User: The target is DNA protection during starvation protein 1, and the binder is an antibody Fv.
Target: MAKAPKKSSPASSAGKVPKKGGAVVAQESGSRNAPIINIGIERQDRAAIAEGLSRVLADTYTLYLTTHNFHWNVTGPHFNSLHAMFMGQYTELWGATDVLAERIRALGHYAPGSYAEFSKIATVPDVPQNPPKAMEMVRILVKGHETVSRIAREFIPVAEEAGDDPTADMLTARCTVHDQTAWMLRSLLED
Starting Fv: VH: QVQLVQSEAEVKKPGSSVKVSCKASGGKKISKLISWVRQAPGQGLEWMGGIYLKYGAANYAQKFQGRVTITADKSTSTAYMELSSLRSEDTAVYYCARLSYKRTAKVYFFLDYWGQGTLVTVSS VL: DIQMTQSPSSLSASVGDRVTITCRASQSVLSNVNWYQQKPGKAPKLLIYAASILQSGVPSRFSGSGSGTDFTLTISSLQPEDFATYYCQQFFHIPRTFGQGTKVEIK

Modelled complex:
């Protein structure tokens, strides 16, 4: 005497991924059964902060790619010094992307991590198609560092008012590095 | 209720500087973010920059690079905008406004309270 | 810089008319568009933020819509106090930029 097996559907507890093709912000991660995040920052505030961090990440990654490109393509009488300087700068930017992305993860959101997503939310211009001359490379990087510093600065109050002092400290540290890097680059443009 | 009170109108000669003040008062929380917007006679609105009062950190539109300085005195809740090397095309009403945002799942910035405006006239 | 282009530049309307003003951004600004009303000799007043969210104290006859590059402000039934100039503003890219304005005049 055979009984028909009972069919069951496994419950999915993964959060819904937005399906709109427009702007993409950091999406909330975790399944229905995932432990509740209890770090003293409200869920709505964590989402707002993750959005701000995602914008800073997108600009940082764009600036990283630009600086790495300029390291490959720089020419002229200042080649040795600029080639070395750009390497130090893109290396620092590369390390910063990890710090930013992992904070987004700690706040319970997926970090954006594709060229398509970065291009939608970045405000630093994309890498120029043709390599500019060395001093124009320097001008482009000054504007890029200033842009990232300004975007990061706008989100410090958002983090502070939500009680997310660790994020506010990270953003402040990014501003310090970008402001100093912009000053050093700007000095190459002076007579 | 939040109020932004600006300094009085000024008449300036070309090549000089002007410093406009904006004092914030009222409300349950004092605004930490002040923006500056100008409007030439018969023209539209133009964003100049802003400042985060807590750190005194300012942002500027590139158009005003080297000519505008935005500062703050957090003890008096007053922001200042100084524009140097004045030209006749700098004749405008200069507004300060509070930059605000909502702490929701997304962050949207807006200028919800505005000062009365300060007319700066540049004539030779 | 991101251009915000308003249409029309001016219009004439009667009390009770439905008024529509459009604003187009030269690049996507997502939903980061604000609308302001300005009367002669007065500072601008915030009406709408985030493309569609009505500021506190603003009458419900005002509404906003759009995302990406195309945005609309609608006044469902024009009132005498609504004759003013209206500006859109993007707050996504630096520098922040305003449309050139739309003057709404009494017919």
């Amino acid at each position: 005497m055979a009984k028909a097996p009972k069919k069951s559907s496994p419950a999915s507890s993964a959060g819904k991924v937005p399906k709109k093709g427009g702007a993409v912000v950091a999406q909330e991660s975790g399944s229905r059964n995932a432990p509740i995040i209890n770090i003293g920052i409200e869920r709505q505030d964590r989402a707002a902060i993750a959005e701000g961090l995602s914008r800073v990440l997108a600009d940082t990654y764009t600036l990283y790619l630009t600086t790495h490109n300029f390291h490959w393509n720089v020419t002229g009488p200042h080649f040795n010094s600029l080639h070395a300087m750009f390497m130090g700068q893109y290396t620092e930017l590369w390390g910063a992307t990890d710090v930013l992305a992992e904070r987004i993860r700690a706040l319970g959101h997926y970090a954006p991590g594709s060229y398509a997503e970065f291009s939608k939310i970045a405000t630093v211009p994309d890498v120029p198609q043709n390599p500019p001359k060395a001093m124009e490379m320097v001008r482009i990087l000054v504007k890029g560092h200033e842009t990232v510093s300004r975007i990061a600065r706008e989100f410090i109050p958002v983090a502070e008012e939500a009680g997310d002092d660790p994020t506010a400290d990270m953003l402040t540290a990014r501003c310090t590095v970008h402001d100093q890097t912009a000053w050093m680059l700007r000095s190459l443009l002076e007579d | 209720q939040v109020q932004l009170v600006q300094s009085e109108a000024e008449v300036k000669k070309p090549g000089s500087s002007v410093k406009v003040s904006c004092k914030a008062s009222g409300g349950k929380k004092i605004s930490k973010l002040i923006s500056w917007v100008r409007q030439a006679p018969g023209q539209g609105l133009e964003w100049m920059g802003g400042i985060y009062l807590k750190y005194g950190a300012a942002n500027y539109a590139q158009k005003f690079q080297g000519r505008v300085t935005i500062t703050a005195d957090k003890s008096t809740s007053t922001a200042y905008m100084e524009l140097s090397s004045l030209r006749s095309e700098d004749t405008a009403v200069y507004y300060c406004a509070r930059l605000s945002y909502k702490r929701t799942a997304k962050v949207y910035f807006f200028l919800d309270y505005w000062g009365q405006g300060t007319l700066v006239t540049v004539s030779s | 810089d991101i251009q915000m282009t308003q249409s029309p530049s001016s219009l004439s309307a009667s009390v009770g008319d439905r008024v529509t003003i459009t604003c187009r951004a030269s690049q996507s600004v997502l939903s980061n568009v604000n609308w302001y009303q300005q009367k002669p000799g007065k500072a601008p007043k915030l009406l709408i933020y985030a493309a569609s969210i009505l500021q506190s104290g603003v009458p419900s006859r005002f509404s906003g819509s759009g995302s990406g590059t195309d945005f609309t402000l609608t006044i469902s039934s024009l009132q005498p106090e609504d004759f003013a100039t209206y500006y859109c503003q993007q707050f996504f890219h630096i520098p922040r930029t305003f449309g050139q304005g739309t003057k709404v005049e009494i017919k």
Where does it sit?

Reply: On a mostly helical surface, where P157, V158 and F155 form a nonpolar patch among charged residues. H: and L: mark the antibody's heavy and light chains, each numbered sequentially; target residues have no prefix. All structures and effects on binding here are computed, not measured.

User: Round 1 makes H:Y52→F and H:A57→M. In CDR-H2, H:Y52 rests on P157 and hydrogen-bonds to E160, while H:A57 grazes R153. Is the variant predicted to bind worse than the starting design?

Reply: Yes, worse, and its placement is uncertain. Losing the hydroxyl or adding bulk near R153 could be responsible. The start remains the incumbent.

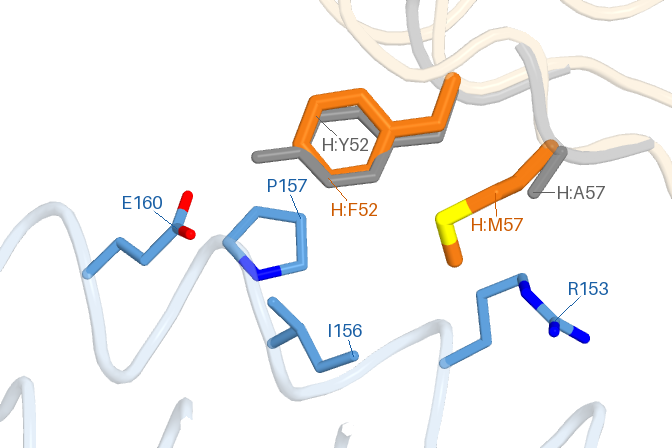
H:Y52→F and H:A57→M overlaid on the earlier pose near R153, P157 and E160, with old side chains gray, new ones orange and target residues blue. Here and below, any dashes link polar atoms that lie close in one sampled model; a bond that most other predictions lack is treated as absent in the text.

User: Round 2 is H:Y101→F in CDR-H3. The tyrosine touches V158 and hydrogen-bonds to E161 and the P157 backbone. If built, would this beat the incumbent?

Reply: Most likely, yes, so it is kept. Phenylalanine gives up the hydrogen bonds but lies against P157, V158 and E161, and H:R103 now reaches V158. Nonpolar packing seems to matter more here than the hydroxyl.

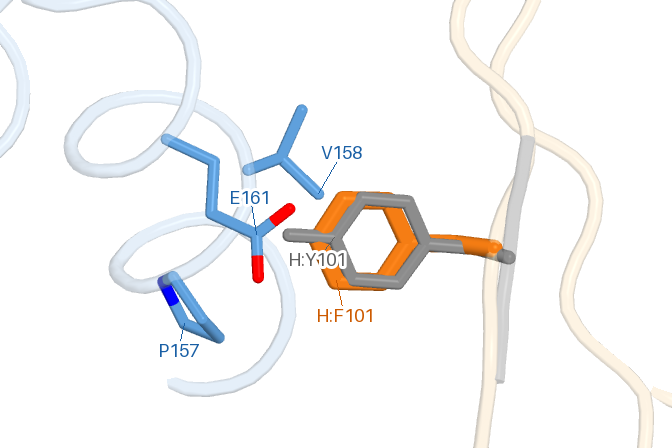
H:Y101→F beside P157, V158 and E161.

User: Round 3 pairs H:K54→R with L:F92→K. H:K54 forms a salt bridge with E160; L:F92, in CDR-L3, contacts R55, I121 and T123. How does predicted affinity change?

Reply: It probably falls. Arginine keeps the bridge. Lysine hydrogen-bonds to the K120 backbone but leaves R55, and H:Y60 loses its backbone bond to R150. Replacing a ring with positive charge near R55 may hurt, though neither substitution is isolated.

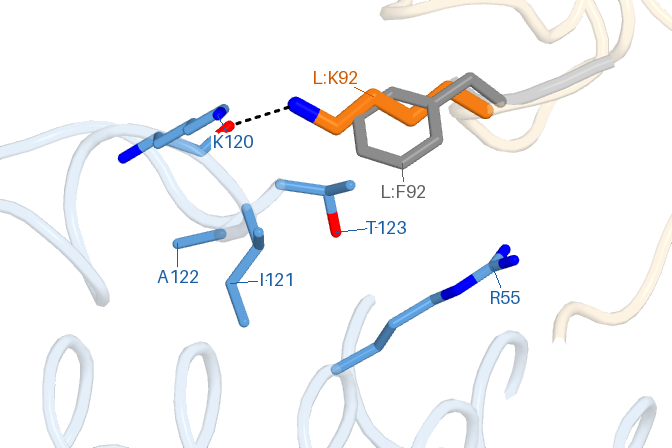
L:F92→K among R55, K120, I121 and T123.

User: Round 4 brings H:A57→S and H:K102→V. The alanine grazes R153; the lysine has no lasting target contact. Does the modelled variant hold on as well as before?

Reply: Yes, and even better, so both carry forward. Serine still only brushes R153 and valine makes no consistent contact, leaving the gain unexplained.

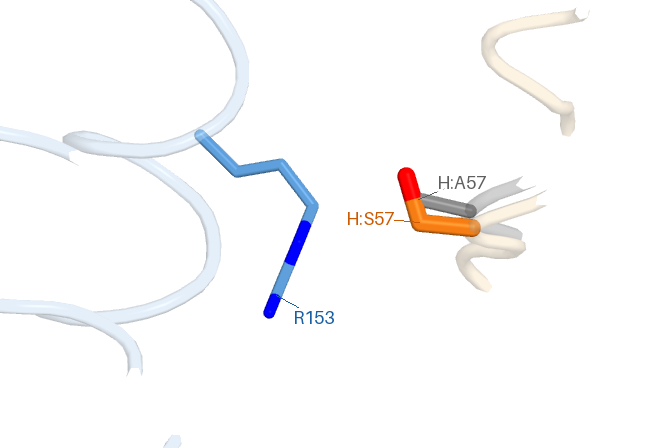
H:A57→S beside R153.

User: Round 5 combines H:Y52→M and H:K54→R. H:Y52 lies against P157 and E160, and both residues make polar contacts with E160. Is predicted binding worse than the incumbent's?

Reply: Yes, worse. Arginine preserves the salt bridge, but methionine touches only P157. The lost tyrosine contact with E160 is a plausible cause, though arginine may contribute.

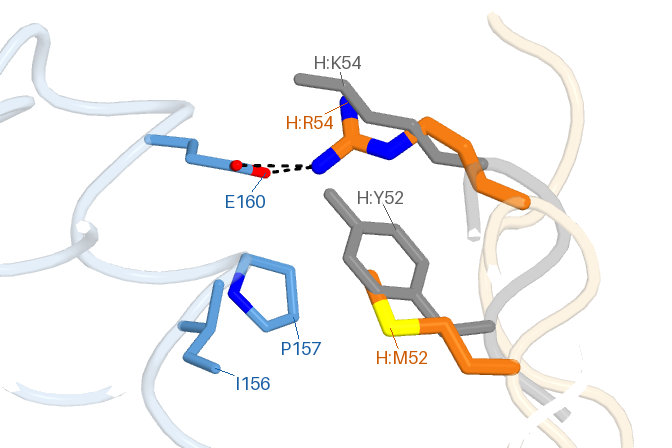
H:Y52→M and H:K54→R near I156, P157 and E160.

User: Round 6 has H:Y52→K and H:Y55→Q. Both tyrosines hydrogen-bond to E160, and H:Y52 also covers P157. Would this variant outdo the incumbent?

Reply: Probably not; it is predicted to fall far short, with no reliable placement. Flexible side chains may be poor stand-ins for rings that hold hydroxyls toward E160.

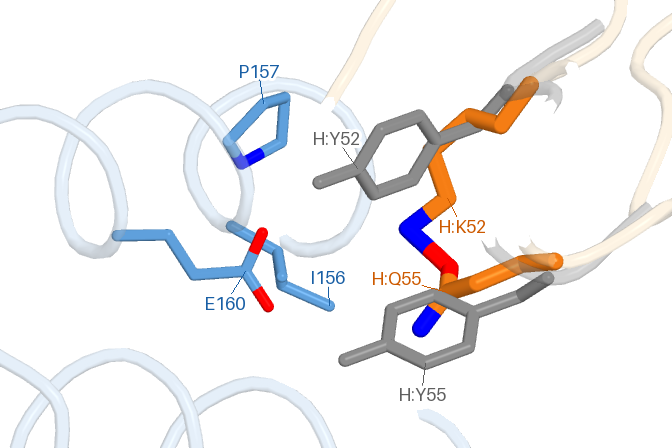
H:Y52→K and H:Y55→Q overlaid on the earlier pose near I156, P157 and E160.

User: Round 7 is H:L33→F with L:R96→F. The CDR-H1 leucine leans on P157, and the arginine forms a salt bridge with E154. What happens to affinity?

Reply: It is predicted to drop sharply, and the binding position is unclear. Phenylalanine cannot balance the charge on E154, and a ring might also crowd P157.

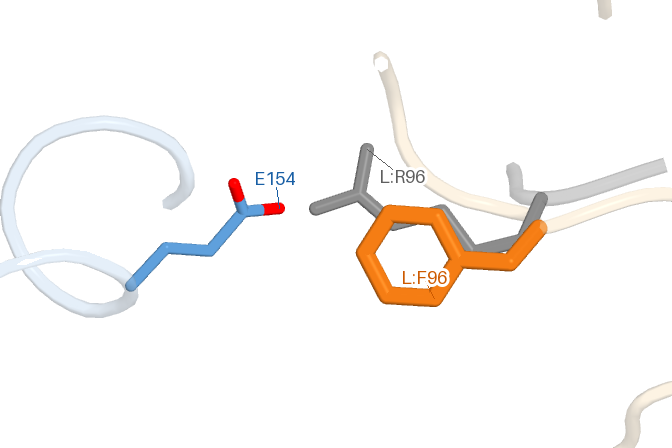
L:R96→F beside E154.

User: Round 8 makes H:F101→V alone, where the ring spans P157, V158 and E161. Is the predicted grip as good as before?

Reply: No, it is far weaker. Valine only skims V158. Being nonpolar is apparently not enough: the position seems to need a ring's reach.

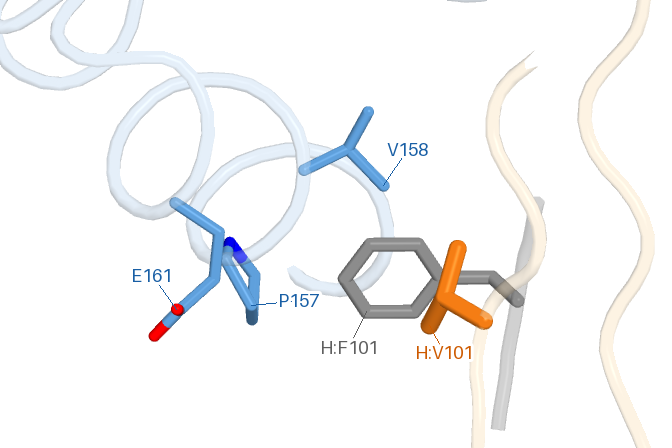
H:F101→V beside P157, V158 and E161.

User: Round 9 makes H:R103→T and H:A105→V in CDR-H3. The arginine forms salt bridges with D45 and E161 and lies along A48, V158 and A162. The alanine brushes V24, V25, Q44, A47, A48 and E51. Is this expected to bind worse?

Reply: Yes, far worse. Threonine hydrogen-bonds to D45 and touches A48 but misses E161, while valine grazes just A47 and A48. The likely cost is losing a long, positive side chain between acids, though valine could share the blame.

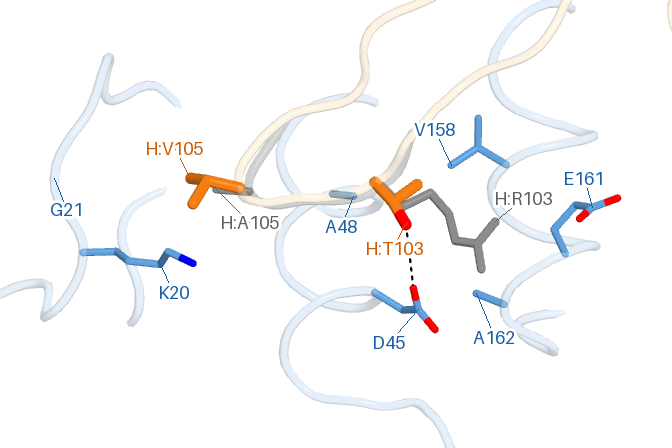
H:R103→T and H:A105→V near D45, A48, V158, E161 and A162.

User: Round 10 is H:S57→K, at the fringe of R153. Would it beat the incumbent?

Reply: Probably not; predicted binding is much weaker. Lysine still barely meets R153, and the antibody shifts on the target. Extra length or repulsion between positive charges could explain that.

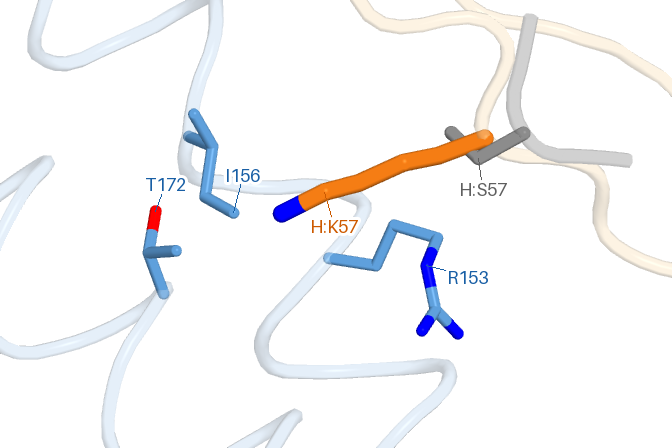
H:S57→K near R153, I156 and T172.

User: Round 11 joins H:N59→L and L:F92→I. H:N59 rests on R150; L:F92 contacts R55, I121 and T123, with a backbone hydrogen bond to R55. How does affinity respond?

Reply: It probably falls a long way. Leucine stays on R150, but isoleucine loses that bond and makes only glancing contacts, and L:I94 leaves I151. Losing the ring may loosen CDR-L3, though leucine's share is unknown.

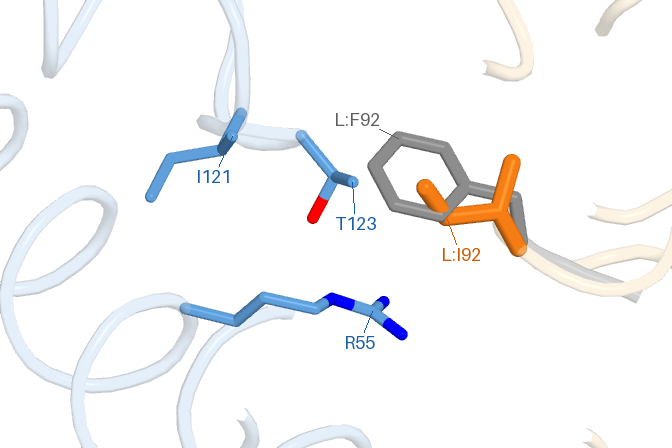
L:F92→I near R55, I121 and T123.

User: Round 12 has H:N59→Y and H:T104→S. The asparagine touches R150, and the threonine skims Q44 and A48. Does the variant hold on as well?

Reply: No, it is predicted to hold less well. Tyrosine still meets R150, and serine skims only Q44. These small contact changes offer no clear explanation.

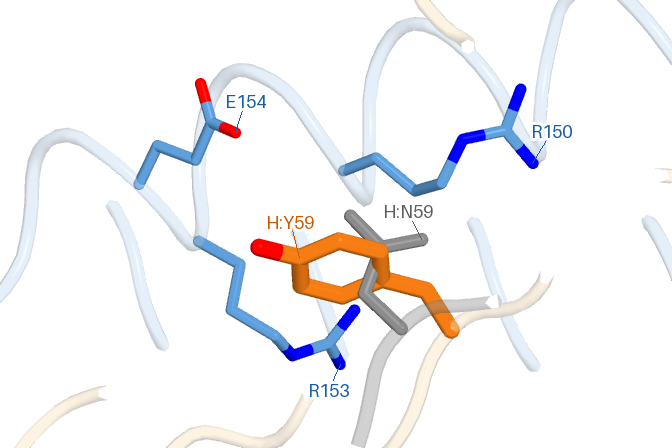
H:N59→Y near R150, R153 and E154.

User: Round 13 is L:I94→Q, where isoleucine sits against R150 and I151. Is predicted binding worse?

Reply: No, it is comparable, and the incumbent stays. The pose moves, and glutamine leaves I151 but adds a hydrogen bond to R150, perhaps an even trade.

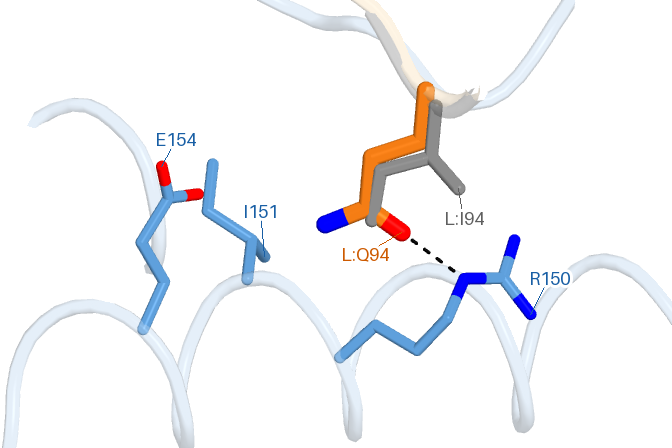
L:I94→Q near R150, I151 and E154.

User: Round 14 pairs H:R103→T with H:V107→P. The arginine links D45 and E161. The valine contacts A48, F155 and V158, and its backbone hydrogen-bonds to E51. Would this surpass the incumbent?

Reply: Probably not; it is predicted to trail badly. Threonine keeps only a hydrogen bond to D45. Proline retains the packing but, lacking a backbone NH, loses the E51 bond. The pose shifts and H:K29 pairs with E161, apparently too little to compensate.

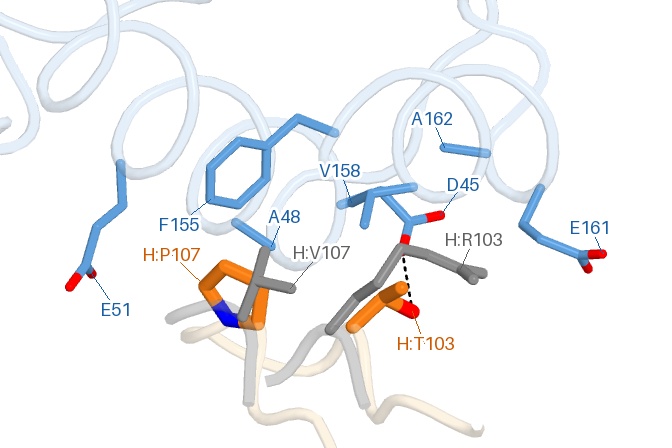
H:R103→T and H:V107→P among D45, A48, E51, F155, V158 and E161.

User: Round 15 brings H:T104→I and L:N32→Y. The threonine brushes Q44 and A48; the CDR-L1 asparagine has no stable target contact. How does predicted affinity change?

Reply: It probably rises, and both are kept. Isoleucine settles against A23, tyrosine hydrogen-bonds to E51, and H:R103 gains contacts with Q44 and D45. Larger side chains seem to reach unused surface, though the credit cannot be divided.

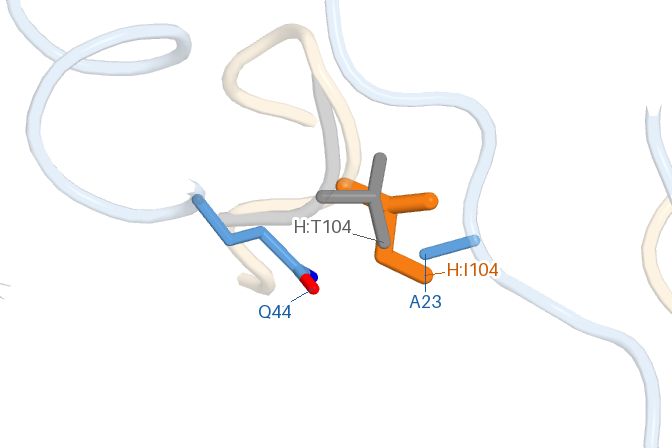
H:T104→I near A23 and Q44.

User: Round 16 makes L:F92→L and L:R96→F. The ring covers R55, I121 and T123, and the arginine pairs with E154. Does the modelled variant hold on as well?

Reply: No, far less well. Leucine keeps only the backbone bond to R55, phenylalanine hardly meets E154, and L:I94 loses I151. Lost packing and the lost salt bridge could both matter.

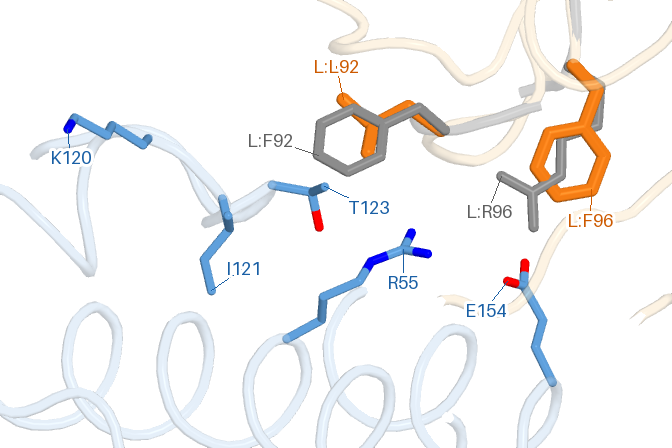
L:F92→L and L:R96→F near R55, I121, T123 and E154.

User: Round 17 combines H:K32→M, H:A105→G and H:V107→T. H:K32 has no lasting target contact, and H:A105 grazes residues including V24, A47 and E51. H:V107 contacts A48, F155 and V158 and bonds through its backbone to E51. Is predicted binding worse?

Reply: No, it is better, making this the incumbent. Methionine stays clear and glycine's contacts remain light. Threonine keeps E51, F155 and V158 and hydrogen-bonds to the A48 backbone. H:R103 gains a bond to the V158 backbone, while H:Y52 loses packing on E160. Threonine may help by adding a hydroxyl to a valine-like shape, but its effect is not isolated.

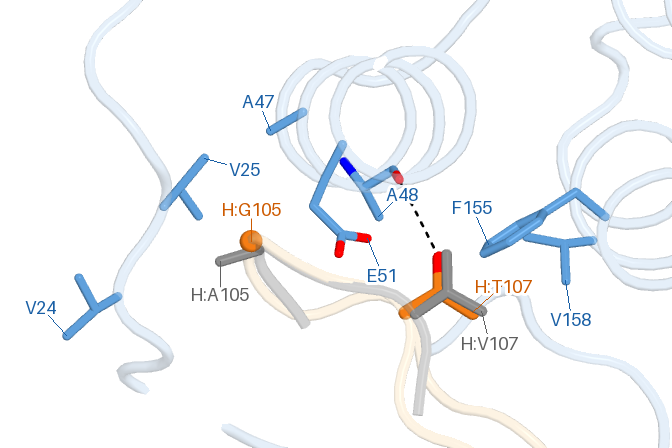
H:V107→T and H:A105→G near V24, A48, E51, F155 and V158.

User: Which design is best overall, and what does this target want?

Reply: The round 17 design is predicted to bind far better than the start, with a confidently modelled interface. It carries H:K32→M, H:A57→S, H:Y101→F, H:K102→V, H:T104→I, H:A105→G, H:V107→T and L:N32→Y.
Its sequence: VH: QVQLVQSEAEVKKPGSSVKVSCKASGGKKISMLISWVRQAPGQGLEWMGGIYLKYGSANYAQKFQGRVTITADKSTSTAYMELSSLRSEDTAVYYCARLSFVRIGKTYFFLDYWGQGTLVTVSS VL: DIQMTQSPSSLSASVGDRVTITCRASQSVLSYVNWYQQKPGKAPKLLIYAASILQSGVPSRFSGSGSGTDFTLTISSLQPEDFATYYCQQFFHIPRTFGQGTKVEIK

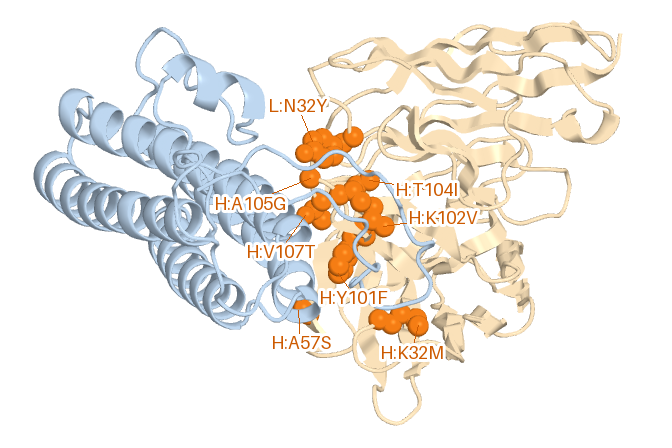
The final complex, with the target pale blue, the binder pale orange and side chains that differ from the start as orange spheres.

The predictions favor covering the P157, V158 and F155 patch, with H:F101 the clearest case and H:L33, H:T107 and H:F109 alongside. Around it, they favor partners for the acids: H:R103 for D45 and E161, L:R96 for E154, H:Y52, H:K54 and H:Y55 for E160, and L:Y32 for E51. They also favor a ring at L:92 against R55, I121 and T123, and isoleucine at H:104 near A23, while L:94 accepts isoleucine or glutamine.

They disfavor shrinking H:F101 or placing lysine at H:57, each costly on its own. On the weaker evidence of combined substitutions, they also disfavor replacing H:Y52, H:N59 or L:F92, or removing the arginines that pair with the target's acids.